# Binding the Trp39 and Phe43 surface of a Grimontia acyltransferase

The target is a putative acyltransferase from the bacterium Grimontia, and the sequence used here may be only one domain of it. The binder is a 76-residue minibinder.

The site poses a mixed chemical problem. Its middle is greasy and aromatic: Leu24, Tyr28, Trp39, Leu42 and Phe43 offer broad nonpolar contact. Around them lie acidic residues, Asp16, Glu18, Glu40 and Asp48, and polar ones such as Thr15 and Gln21. A binder has to cover the greasy part without leaving the polar groups unanswered.

Target, putative acyltransferase: MNTLGKHIEYRWLNTDSEQYQQALSLRYRLFFEPAALPWEVLFDADEDNSLHLAAICGGELLAYGRLTKRDDSTMQISQMVVSPDQQRKGLGEAMLSRLVANAKKHLTKSIILSARLHAMPLYEKLGFNKMGYVYTSPKTGIKHIKMKLVL

Starting binder: MKVEVRNITSLTEKQLRHFFRFFIAQVRKLRRKGGPPVRFIFRATKAQRRIFERLARKYRDLFDESFSYEFILVKR

The two are predicted to dock like this:
């Protein structure tokens, strides 16, 4: 899909890339800055051991998602974000589909995530099912629900 | 003047390098906005300060009376 008259590239980021810095900025702005959280919250225990997927157009990051191995049969998707000016253009679904496809290549049996409530329809469209009850993030105060896709 | 405290003691060296690049980008953004002066205080180990100072050597002209940083050293 070409939303800016240019081709959208999906790339697994090297953490030394400029696009990884753009991802950090987008994640902070959308997830943590509204709650005035310090910058270091970006670097949780999973950051160094995760795969980082980006949607890029003309060198500019439009969307980001993170994939982390939990155990021999389970991977976790986290930190899913789409730039505000690129929302409702299918990028979230395209990103999610590619994260799921990568997990399948690694013989993963299930994928888990913690979804903000407003994003639940996106994950349900791709076959994720709710797990447990709504809970409140202790860091941000935002309500979430865990979801799972069996592959 | 605004004082911003950041705790970097939990960061690995690799994470500190990424944090430093993020920090530089934020300082440049704040300079473009033209807000009040900011002093950053980093809670860090001696090793982390040494790495940070090494990274900061090529950005000395970015720091002045309007933007500065200092460290509070913490034992591990």
């Amino acid at each position: 899909m070409n939303t800016l008259g240019k081709h959208i590239e999906y790339r697994w980021l090297n953490t030394d890339s400029e696009q990884y810095q753009q991802a950090l900025s987008l994640r902070y702005r959308l997830f943590f800055e509204p709650a005035a959280l310090p910058w270091e919250v970006l670097f949780d225990a999973d950051e160094d051991n995760s795969l980082h997927l980006a949607a890029i157009c003309g060198g500019e990051l439009l969307a980001y998602g993170r994939l982390t191995k939990r155990d021999d049969s389970t991977m976790q998707i986290s930190q899913m974000v789409v730039s505000p000016d690129q929302q409702r253009k299918g990028l979230g679904e395209a990103m999610l589909s590619r994260l799921v496809a990568n997990a399948k290549k690694h013989l993963t049996k299930s994928i888990i995530l913690s979804a903000r409530l407003h994003a639940m329809p996106l994950y349900e469209k791709l076959g994720f099912n709710k797990m447990g009850y709504v809970y409140t993030s202790p860091k941000t105060g935002i309500k979430h629900i865990k979801m799972k896709l069996v592959l | 003047m605004k004082v911003e405290v950041r705790n970097i003691t939990s960061l690995t060296e690799k994470q500190l390098r990424h944090f430093f690049r993020f920090f530089i980008a934020q300082v440049r953004k704040l300079r473009r906005k033209g807000g009040p002066p900011v002093r950053f205080i980093f809670r860090a180990t001696k090793a982390q300060r040494r790495i940070f100072e090494r990274l900061a050597r090529k950005y000395r002209d970015l720091f002045d009376e309007s933007f500065s940083y200092e460290f509070i050293l913490v034992k591990r």

The starting binder meets this surface mainly with helix 1, helped by strand 1, the loop between them and Phe40 on strand 2. Each variant below carries one swap on the baseline, meaning the best design so far. Structures and outcomes alike are computed; nothing here has been measured in a laboratory.

## The start of helix 1 and strand 1

The first variant swaps His18 to Phe. His18 sits on helix 1, where its side chain hydrogen-bonds to the target's Thr15, including that residue's backbone, and packs on Thr15, Tyr20 and Phe43. Its own backbone also hydrogen-bonds to the target's Gln21. The swap is predicted to diminish binding by a large margin, so the baseline stays. The model finds no placement it trusts, which leaves no new contacts to read. A likely factor is that Phe cannot replace the polar side-chain contacts with Thr15.

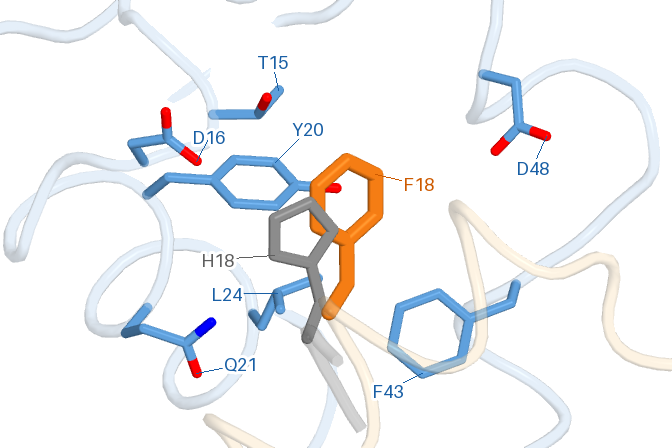
Close-up of His18 to Phe, with the old side chain in gray, the new one in orange, and target residues including Thr15, Tyr20, Gln21 and Phe43 in blue. Throughout, dashed lines are the polar contacts of just the one model drawn; the discussion ignores those that don't recur across predictions.

Next comes Gln15 to Tyr, one helical turn earlier. Gln15 packs on the target's Phe43 and Asp48 and hydrogen-bonds to Asp48. This variant is inferior by the score, and the baseline is unchanged. Tyr15 actually gains local contacts: it packs on Phe43, Glu47 and Asp48 and hydrogen-bonds to Asp48 and its backbone. The binder's Lys14 adds a salt bridge to Asp48. Meanwhile His18 trades some of its Thr15 contact for Gln21 and Leu24, and Phe19 no longer packs on Glu40. The larger side chain may disturb its neighbors, but the contacts alone do not settle the matter.

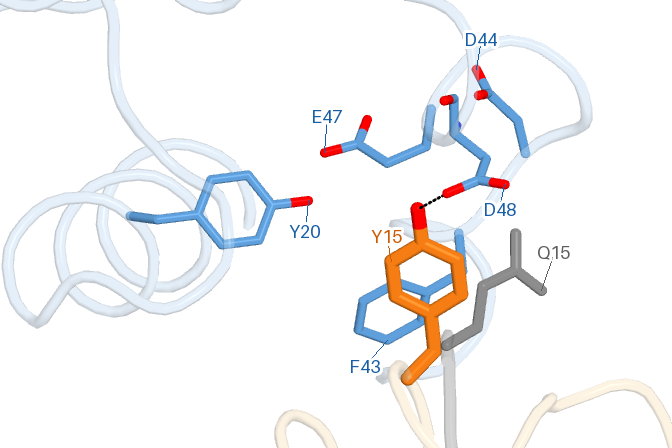
Close-up of Gln15 to Tyr, with the target's Tyr20, Phe43, Glu47 and Asp48 among the residues drawn.

On strand 1, Arg6 is swapped to Trp. Arg6 packs on the target's Trp39, with acidic Glu40 close by. Predicted affinity falls steeply, and the design is not carried forward. No dependable pose emerges for Trp6. One plausible reason is that Trp is bulky and much less polar than Arg, a poor match for a spot beside an acidic residue.

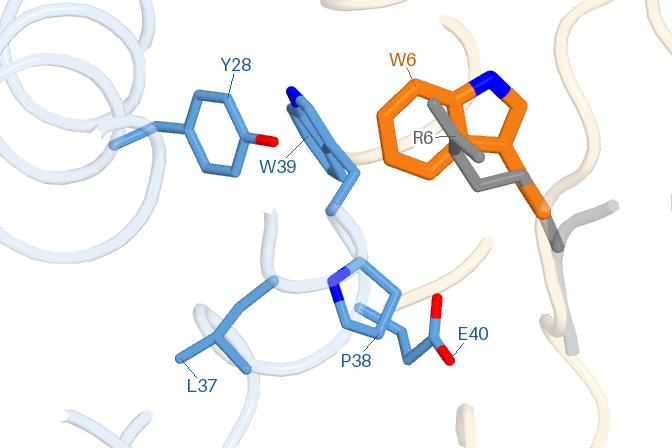
Close-up of Arg6 to Trp, with the target's Pro38, Trp39 and Glu40 among the residues drawn.

Back at position 18, His18 is swapped to Tyr. The residue being replaced is still the one that bonds to the target's Thr15, packs on Tyr20 and Phe43, and pairs through its backbone with Gln21. The modelled interface deteriorates clearly, and the baseline holds. Again the pose is too uncertain to interpret. Tyr does carry a hydroxyl, so polarity is not wholly lost; its greater size may be the difficulty.

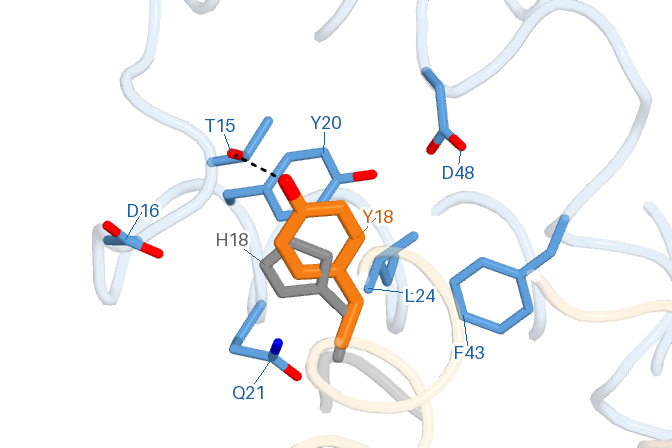
Close-up of His18 to Tyr, with the target's Thr15, Tyr20, Gln21 and Phe43 among the residues drawn.

Gln15 is then swapped to Phe, replacing the side chain that packs on the target's Phe43 and Asp48 and hydrogen-bonds to Asp48. The swap is predicted to be very harmful, and the baseline remains as it was. There is no reliable arrangement of Phe15 to describe. Phe has nothing with which to hydrogen-bond to Asp48, which probably contributes.

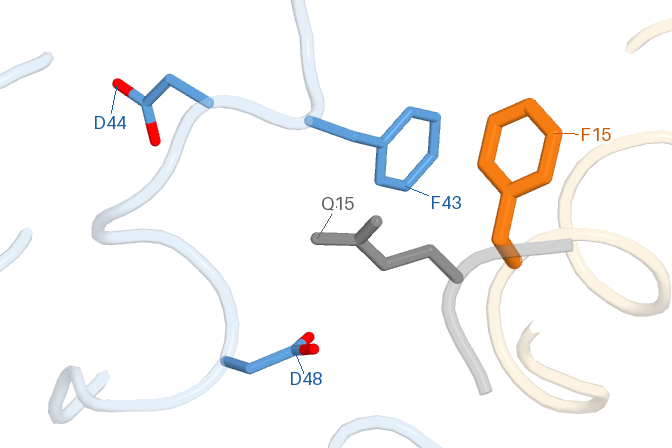
Gln15 to Phe, laid onto the earlier design's pose, with the target's Phe43, Asp44 and Asp48 drawn.

## The aromatic face of helix 1 and its Arg21 edge

Phe23, on helix 1, packs on the target's Trp39. Here it is swapped to Asp. By the score, the variant is far inferior, and it is set aside. The model offers no trustworthy pose. The likely reason is simple: a small, negatively charged side chain replaces a greasy ring that lay against an aromatic one.

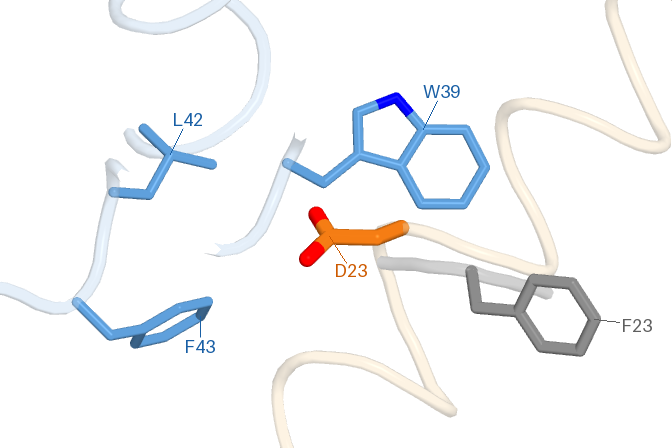
Phe23 to Asp, laid onto the earlier design's pose, with the target's Trp39, Leu42 and Phe43 drawn.

Its neighbor Phe22 is swapped to Tyr. Phe22 packs on the target's Leu24, Ser25, Tyr28, Trp39 and Leu42, while its backbone hydrogen-bonds to Gln21. The swap is predicted to diminish binding, and the baseline stays in place. The change adds only a hydroxyl to the ring, yet the model loses confidence in the pose, so the contacts cannot show why.

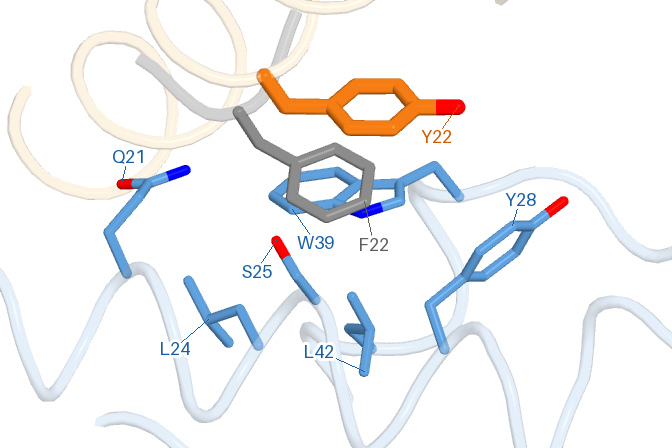
Close-up of Phe22 to Tyr, with the target's Leu24, Tyr28, Trp39 and Leu42 among the residues drawn.

Arg21 lies at the edge of the same helix. Its side chain hydrogen-bonds to the backbone of the target's Asp16, forms a salt bridge with Glu18 and packs on Gln21. Swapped to His, it is predicted to be harmless: the outcome is about level, and the baseline is kept. His21 retains only a marginal contact with Gln21. The lost salt bridge therefore seems to count for little in the prediction, or to be offset in a way the contacts do not reveal.

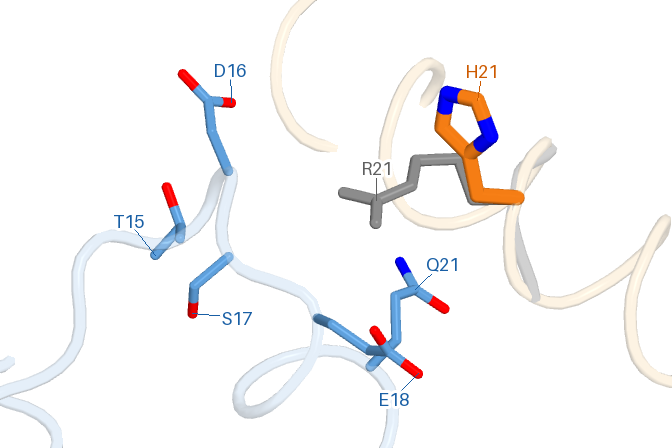
Close-up of Arg21 to His, with the target's Asp16, Glu18 and Gln21 among the residues drawn.

## Position 18 beside Tyr20, Gln21 and Phe43

His18 is now swapped to Asn. As before, the His side chain bonds to the target's Thr15 and packs on Thr15, Tyr20 and Phe43, with a backbone hydrogen bond to Gln21. This swap is predicted to boost binding by a large margin, and the Asn18 design becomes the new baseline. Asn18 gives up Thr15 but still packs on Tyr20 and Phe43. It keeps the backbone hydrogen bond to Gln21 and adds one from its side chain. A compact polar group probably suits polar Gln21 well.

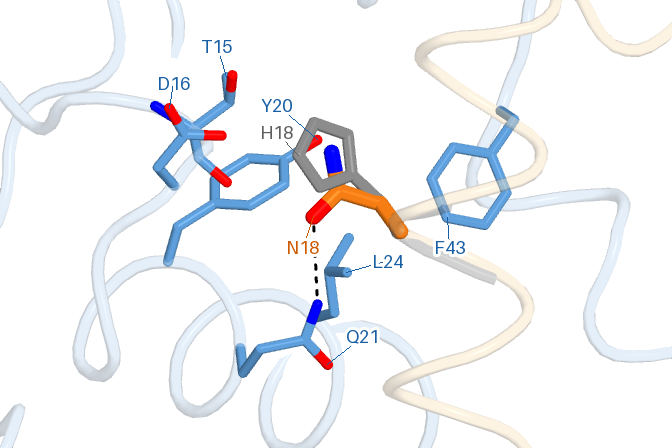
Close-up of His18 to Asn, with the target's Thr15, Tyr20, Gln21 and Phe43 among the residues drawn.

From that baseline, Asn18 is swapped to Leu, which is similar in size but greasy. The side chain being replaced packs on the target's Tyr20 and Phe43 and hydrogen-bonds to Gln21. Predicted affinity falls sharply, so Asn18 stays. Leu18 packs on Thr15, Phe43 and Asp48 instead, and both hydrogen bonds to Gln21 disappear. The effects spread: the binder's Leu11 moves from Phe43 to Glu40, Thr12 loses its hydrogen bond to Asp48, and Gln15 no longer packs on Asp48. Leu cannot form a side-chain hydrogen bond, and that is the plainest likely cause.

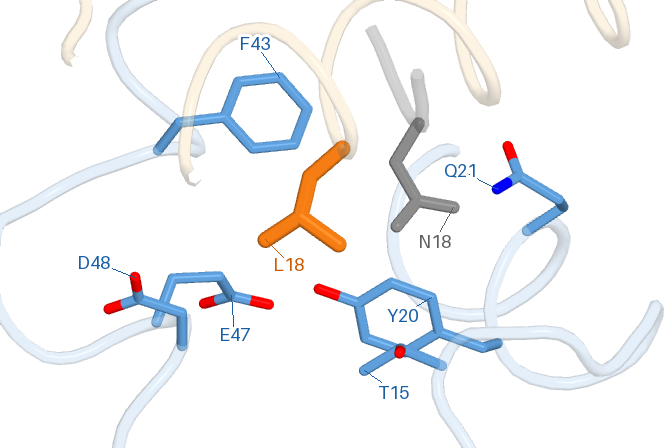
Close-up of Asn18 to Leu, with the target's Thr15, Tyr20, Gln21 and Phe43 among the residues drawn.

## Around Trp39 and Glu40

Gln26, further along helix 1, packs on the target's Trp39. Its swap to Glu leaves the score about where it was, and the baseline is retained. Glu26 still packs on Trp39. Elsewhere, the binder's Gln15, Asn18 and Lys29 pick up hydrogen bonds to Asp48, the Thr15 backbone and Ser25, without a visible benefit. The added negative charge seems to be tolerated here, perhaps because the packing survives.

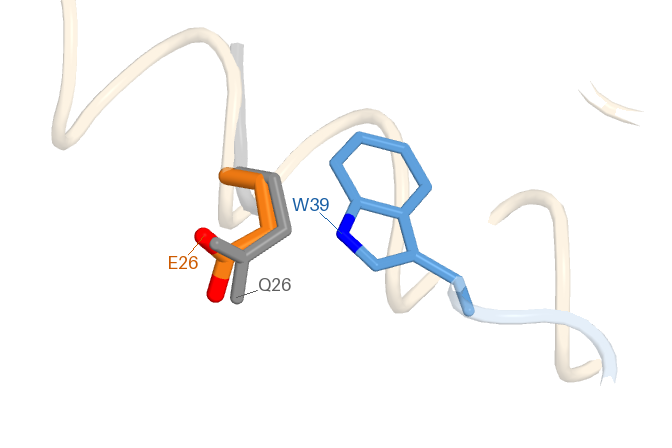
Close-up of Gln26 to Glu, with the target's Trp39 drawn.

On strand 1, Asn7 is swapped to His. What Asn7 contributes is a backbone hydrogen bond to the target's Glu40. The variant is predicted to be harmless, neither gaining nor losing appreciably, and Asn7 remains in the baseline. His7 makes the same backbone hydrogen bond, and Gln15 gains one to Asp48. Since the backbone does the work, the identity of the side chain probably matters little.

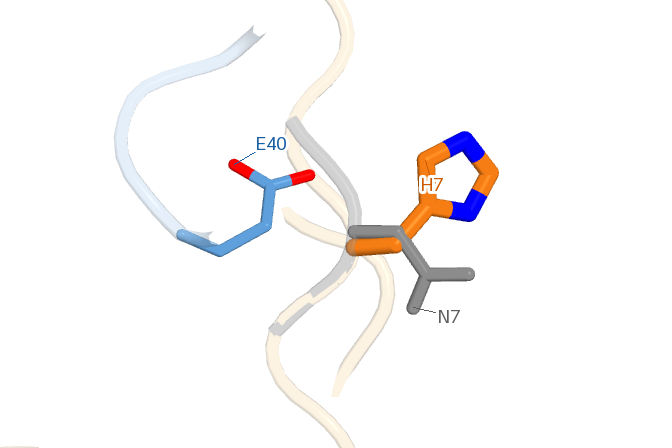
Close-up of Asn7 to His, with the target's Glu40 drawn.

## Helix 1 from Leu42 to Asp48

Phe22 is now swapped to Met. In the baseline its ring packs on the target's Leu24, Ser25, Tyr28, Trp39 and Leu42, and its backbone bonds to Gln21. The modelled interface deteriorates, and Phe22 is kept. Met22 packs on Leu24, Trp39, Leu42 and Phe43, but the contacts with Ser25 and Tyr28 and the backbone hydrogen bond are gone. The binder's Arg6 and Phe40 also stop packing on Trp39. Met is greasy but lacks an aromatic ring, which may make it a weaker match for this surface.

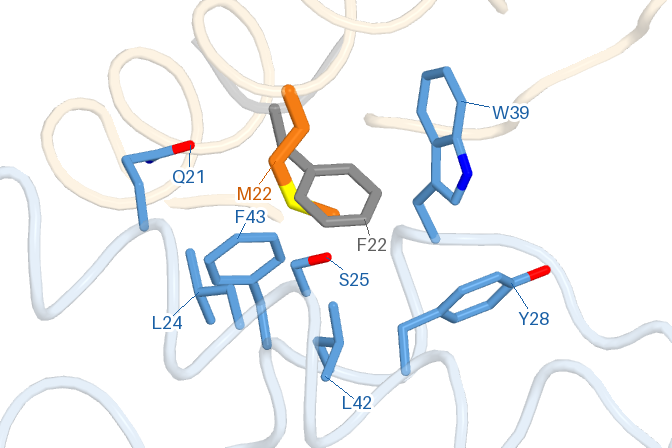
Close-up of Phe22 to Met, with the target's Leu24, Tyr28, Trp39 and Leu42 among the residues drawn.

Gln15 is swapped to Ser. In the current baseline, Gln15 packs on the target's Phe43 and Asp48 but shows no hydrogen bond to Asp48. The Ser variant is superior by the score, a plain gain, and becomes the new baseline. Ser15 packs on Phe43 and hydrogen-bonds to Asp48. Nearby, the binder's Thr12 now packs on Asp48, and Lys14 hydrogen-bonds to its backbone. A small hydroxyl side chain likely answers Asp48 without crowding its neighbors.

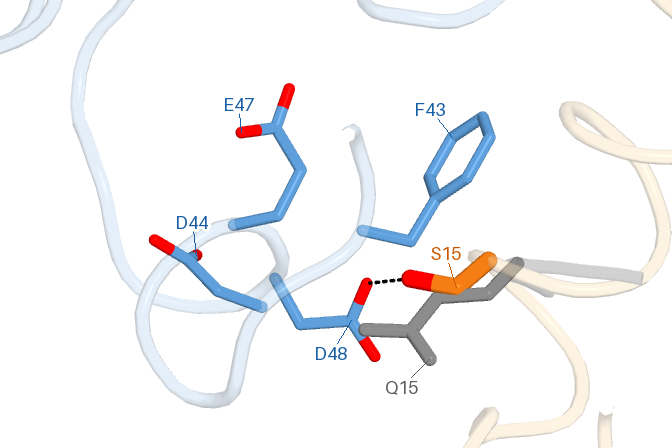
Close-up of Gln15 to Ser, with the target's Phe43, Glu47 and Asp48 among the residues drawn.

The Phe22 to Tyr swap returns, this time on the Asn18 and Ser15 baseline. Phe22 has the same partners as before: Leu24, Ser25, Tyr28, Trp39 and Leu42 on the target, plus the backbone hydrogen bond to Gln21. Now the prediction barely moves, and the baseline is not replaced. Tyr22 keeps every one of those contacts except Tyr28, while the binder's Arg21 gains packing on Asp16. The added hydroxyl appears tolerable in this context, although the same swap scored worse on the starting design.

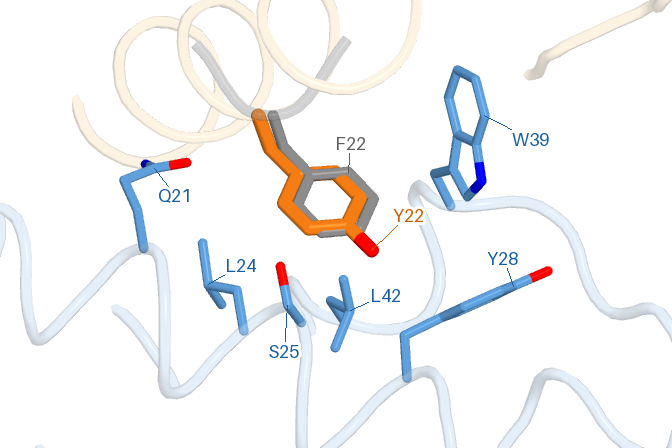
Close-up of Phe22 to Tyr on the later baseline, with the target's Leu24, Tyr28, Trp39 and Leu42 among the residues drawn.

## Strand 1, the loop and position 18

Arg6 is swapped to His. In this baseline Arg6 packs on the target's Pro38 and Glu40 and forms a salt bridge with Glu40. Predicted affinity rises, and the His6 design is carried forward as the baseline. His6 packs on Pro38 and Trp39 and hydrogen-bonds to Glu40. His combines an aromatic ring with polar groups, so it can plausibly serve Trp39 and Glu40 together, even at the cost of the salt bridge.

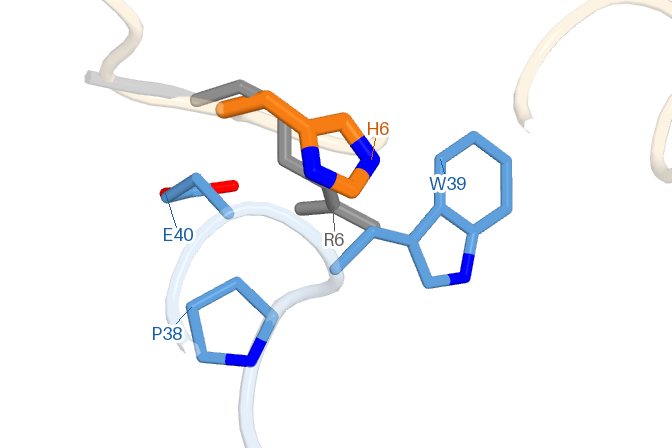
Close-up of Arg6 to His, with the target's Pro38, Trp39 and Glu40 drawn.

In the loop before helix 1, Thr12 is swapped to Ser. Thr12 hydrogen-bonds to the target's Asp48 and packs on it. The outcome is essentially even, so Thr12 stays. Ser12 keeps the hydrogen bond but loses the packing. Ser has the same hydroxyl and lacks only a methyl group, which fits so small an effect.

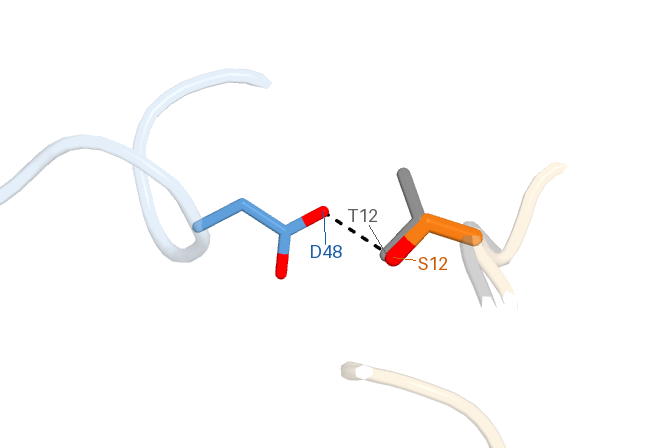
Close-up of Thr12 to Ser, with the target's Asp48 drawn.

Asn18 is swapped back to His. The Asn side chain packs on the target's Tyr20 and Phe43 and hydrogen-bonds to Gln21, which the backbone also does. This reversal is predicted to be harmless, and the baseline keeps Asn18. His18 packs on Thr15, Tyr20 and Phe43, hydrogen-bonds to Thr15 and retains the backbone link to Gln21. One polar partner is exchanged for another, which may explain the near balance. The large advantage Asn showed over His on the starting design is not seen here.

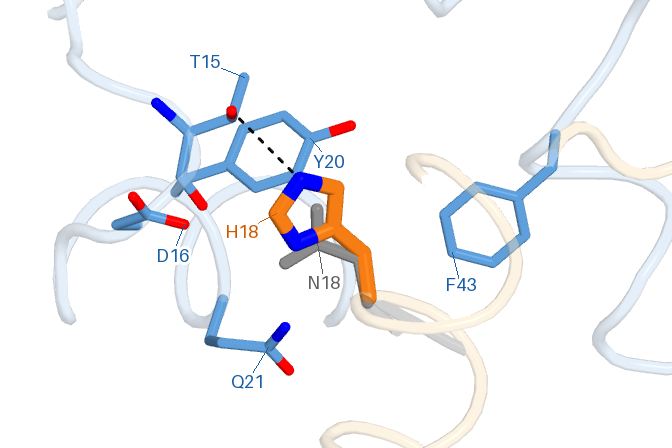
Close-up of Asn18 to His, with the target's Thr15, Tyr20, Gln21 and Phe43 among the residues drawn.

Glu4, on strand 1, makes only a fleeting contact with the target's Trp39. Its swap to Lys reverses the charge, yet the score is about the same, and the baseline stands. Lys4 makes no lasting contact with the target. With so little interaction to begin with, there is probably little to lose.

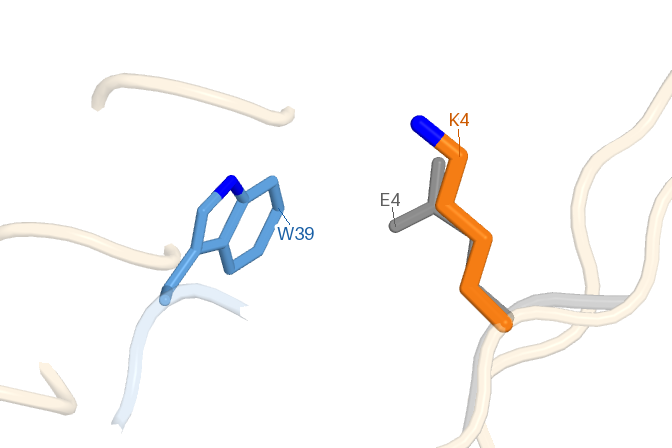
Close-up of Glu4 to Lys, with the target's Trp39 drawn.

## The best design

The overall best is the baseline carrying Arg6 to His, Gln15 to Ser and His18 to Asn. It is far superior to the starting design by the score, and the model is confident in its pose. Whether it binds in reality is unknown.

Best binder: MKVEVHNITSLTEKSLRNFFRFFIAQVRKLRRKGGPPVRFIFRATKAQRRIFERLARKYRDLFDESFSYEFILVKR

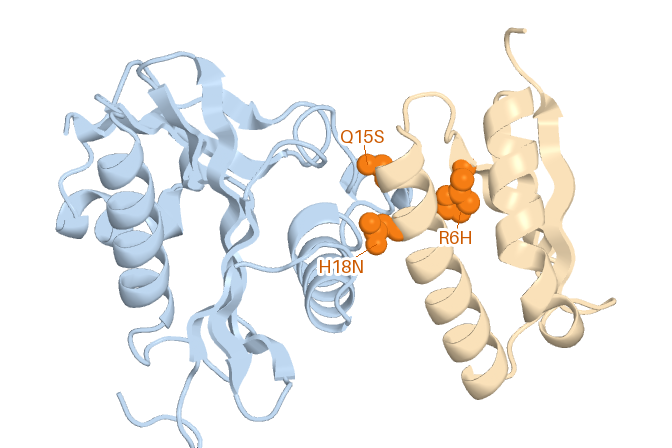
The whole final complex, with the target in pale blue, the binder in pale orange, and the side chains that differ from the start shown as orange spheres.

## What this target wants from a binder

The predictions favor a helix that lays aromatic side chains over the target's greasy center. Position 22 favors an aromatic residue: Met scores worse than Phe, while Tyr is worse in one background and even in another. Position 23 faces Trp39, and Asp there is strongly disfavored. Phe19 and Phe40 also pack on Trp39 in the best design, but they are never varied, so their importance is only inferred.

Polar positions around that center favor modest size. At position 18, Asn and His are the better choices, though the advantage of Asn depends on the background; Phe, Tyr and Leu all score worse. At position 15, Ser is favored beside Phe43 and Asp48, whereas Tyr and Phe are not. A hydrogen bond to Asp48 is not enough by itself, since Tyr15 makes one and still loses. At position 6, His is favored over Arg next to Trp39 and Glu40, and Trp is to be avoided.

Other positions leave more freedom. Thr or Ser at 12 keeps the hydrogen bond to Asp48, position 7 works through its backbone, and the single swaps tried at 4, 21 and 26 change little. The general lesson is to cover Trp39 and its greasy neighbors with rings, meet Gln21, Glu40 and Asp48 with compact polar groups, and avoid bulky or purely greasy side chains at positions 15 and 18.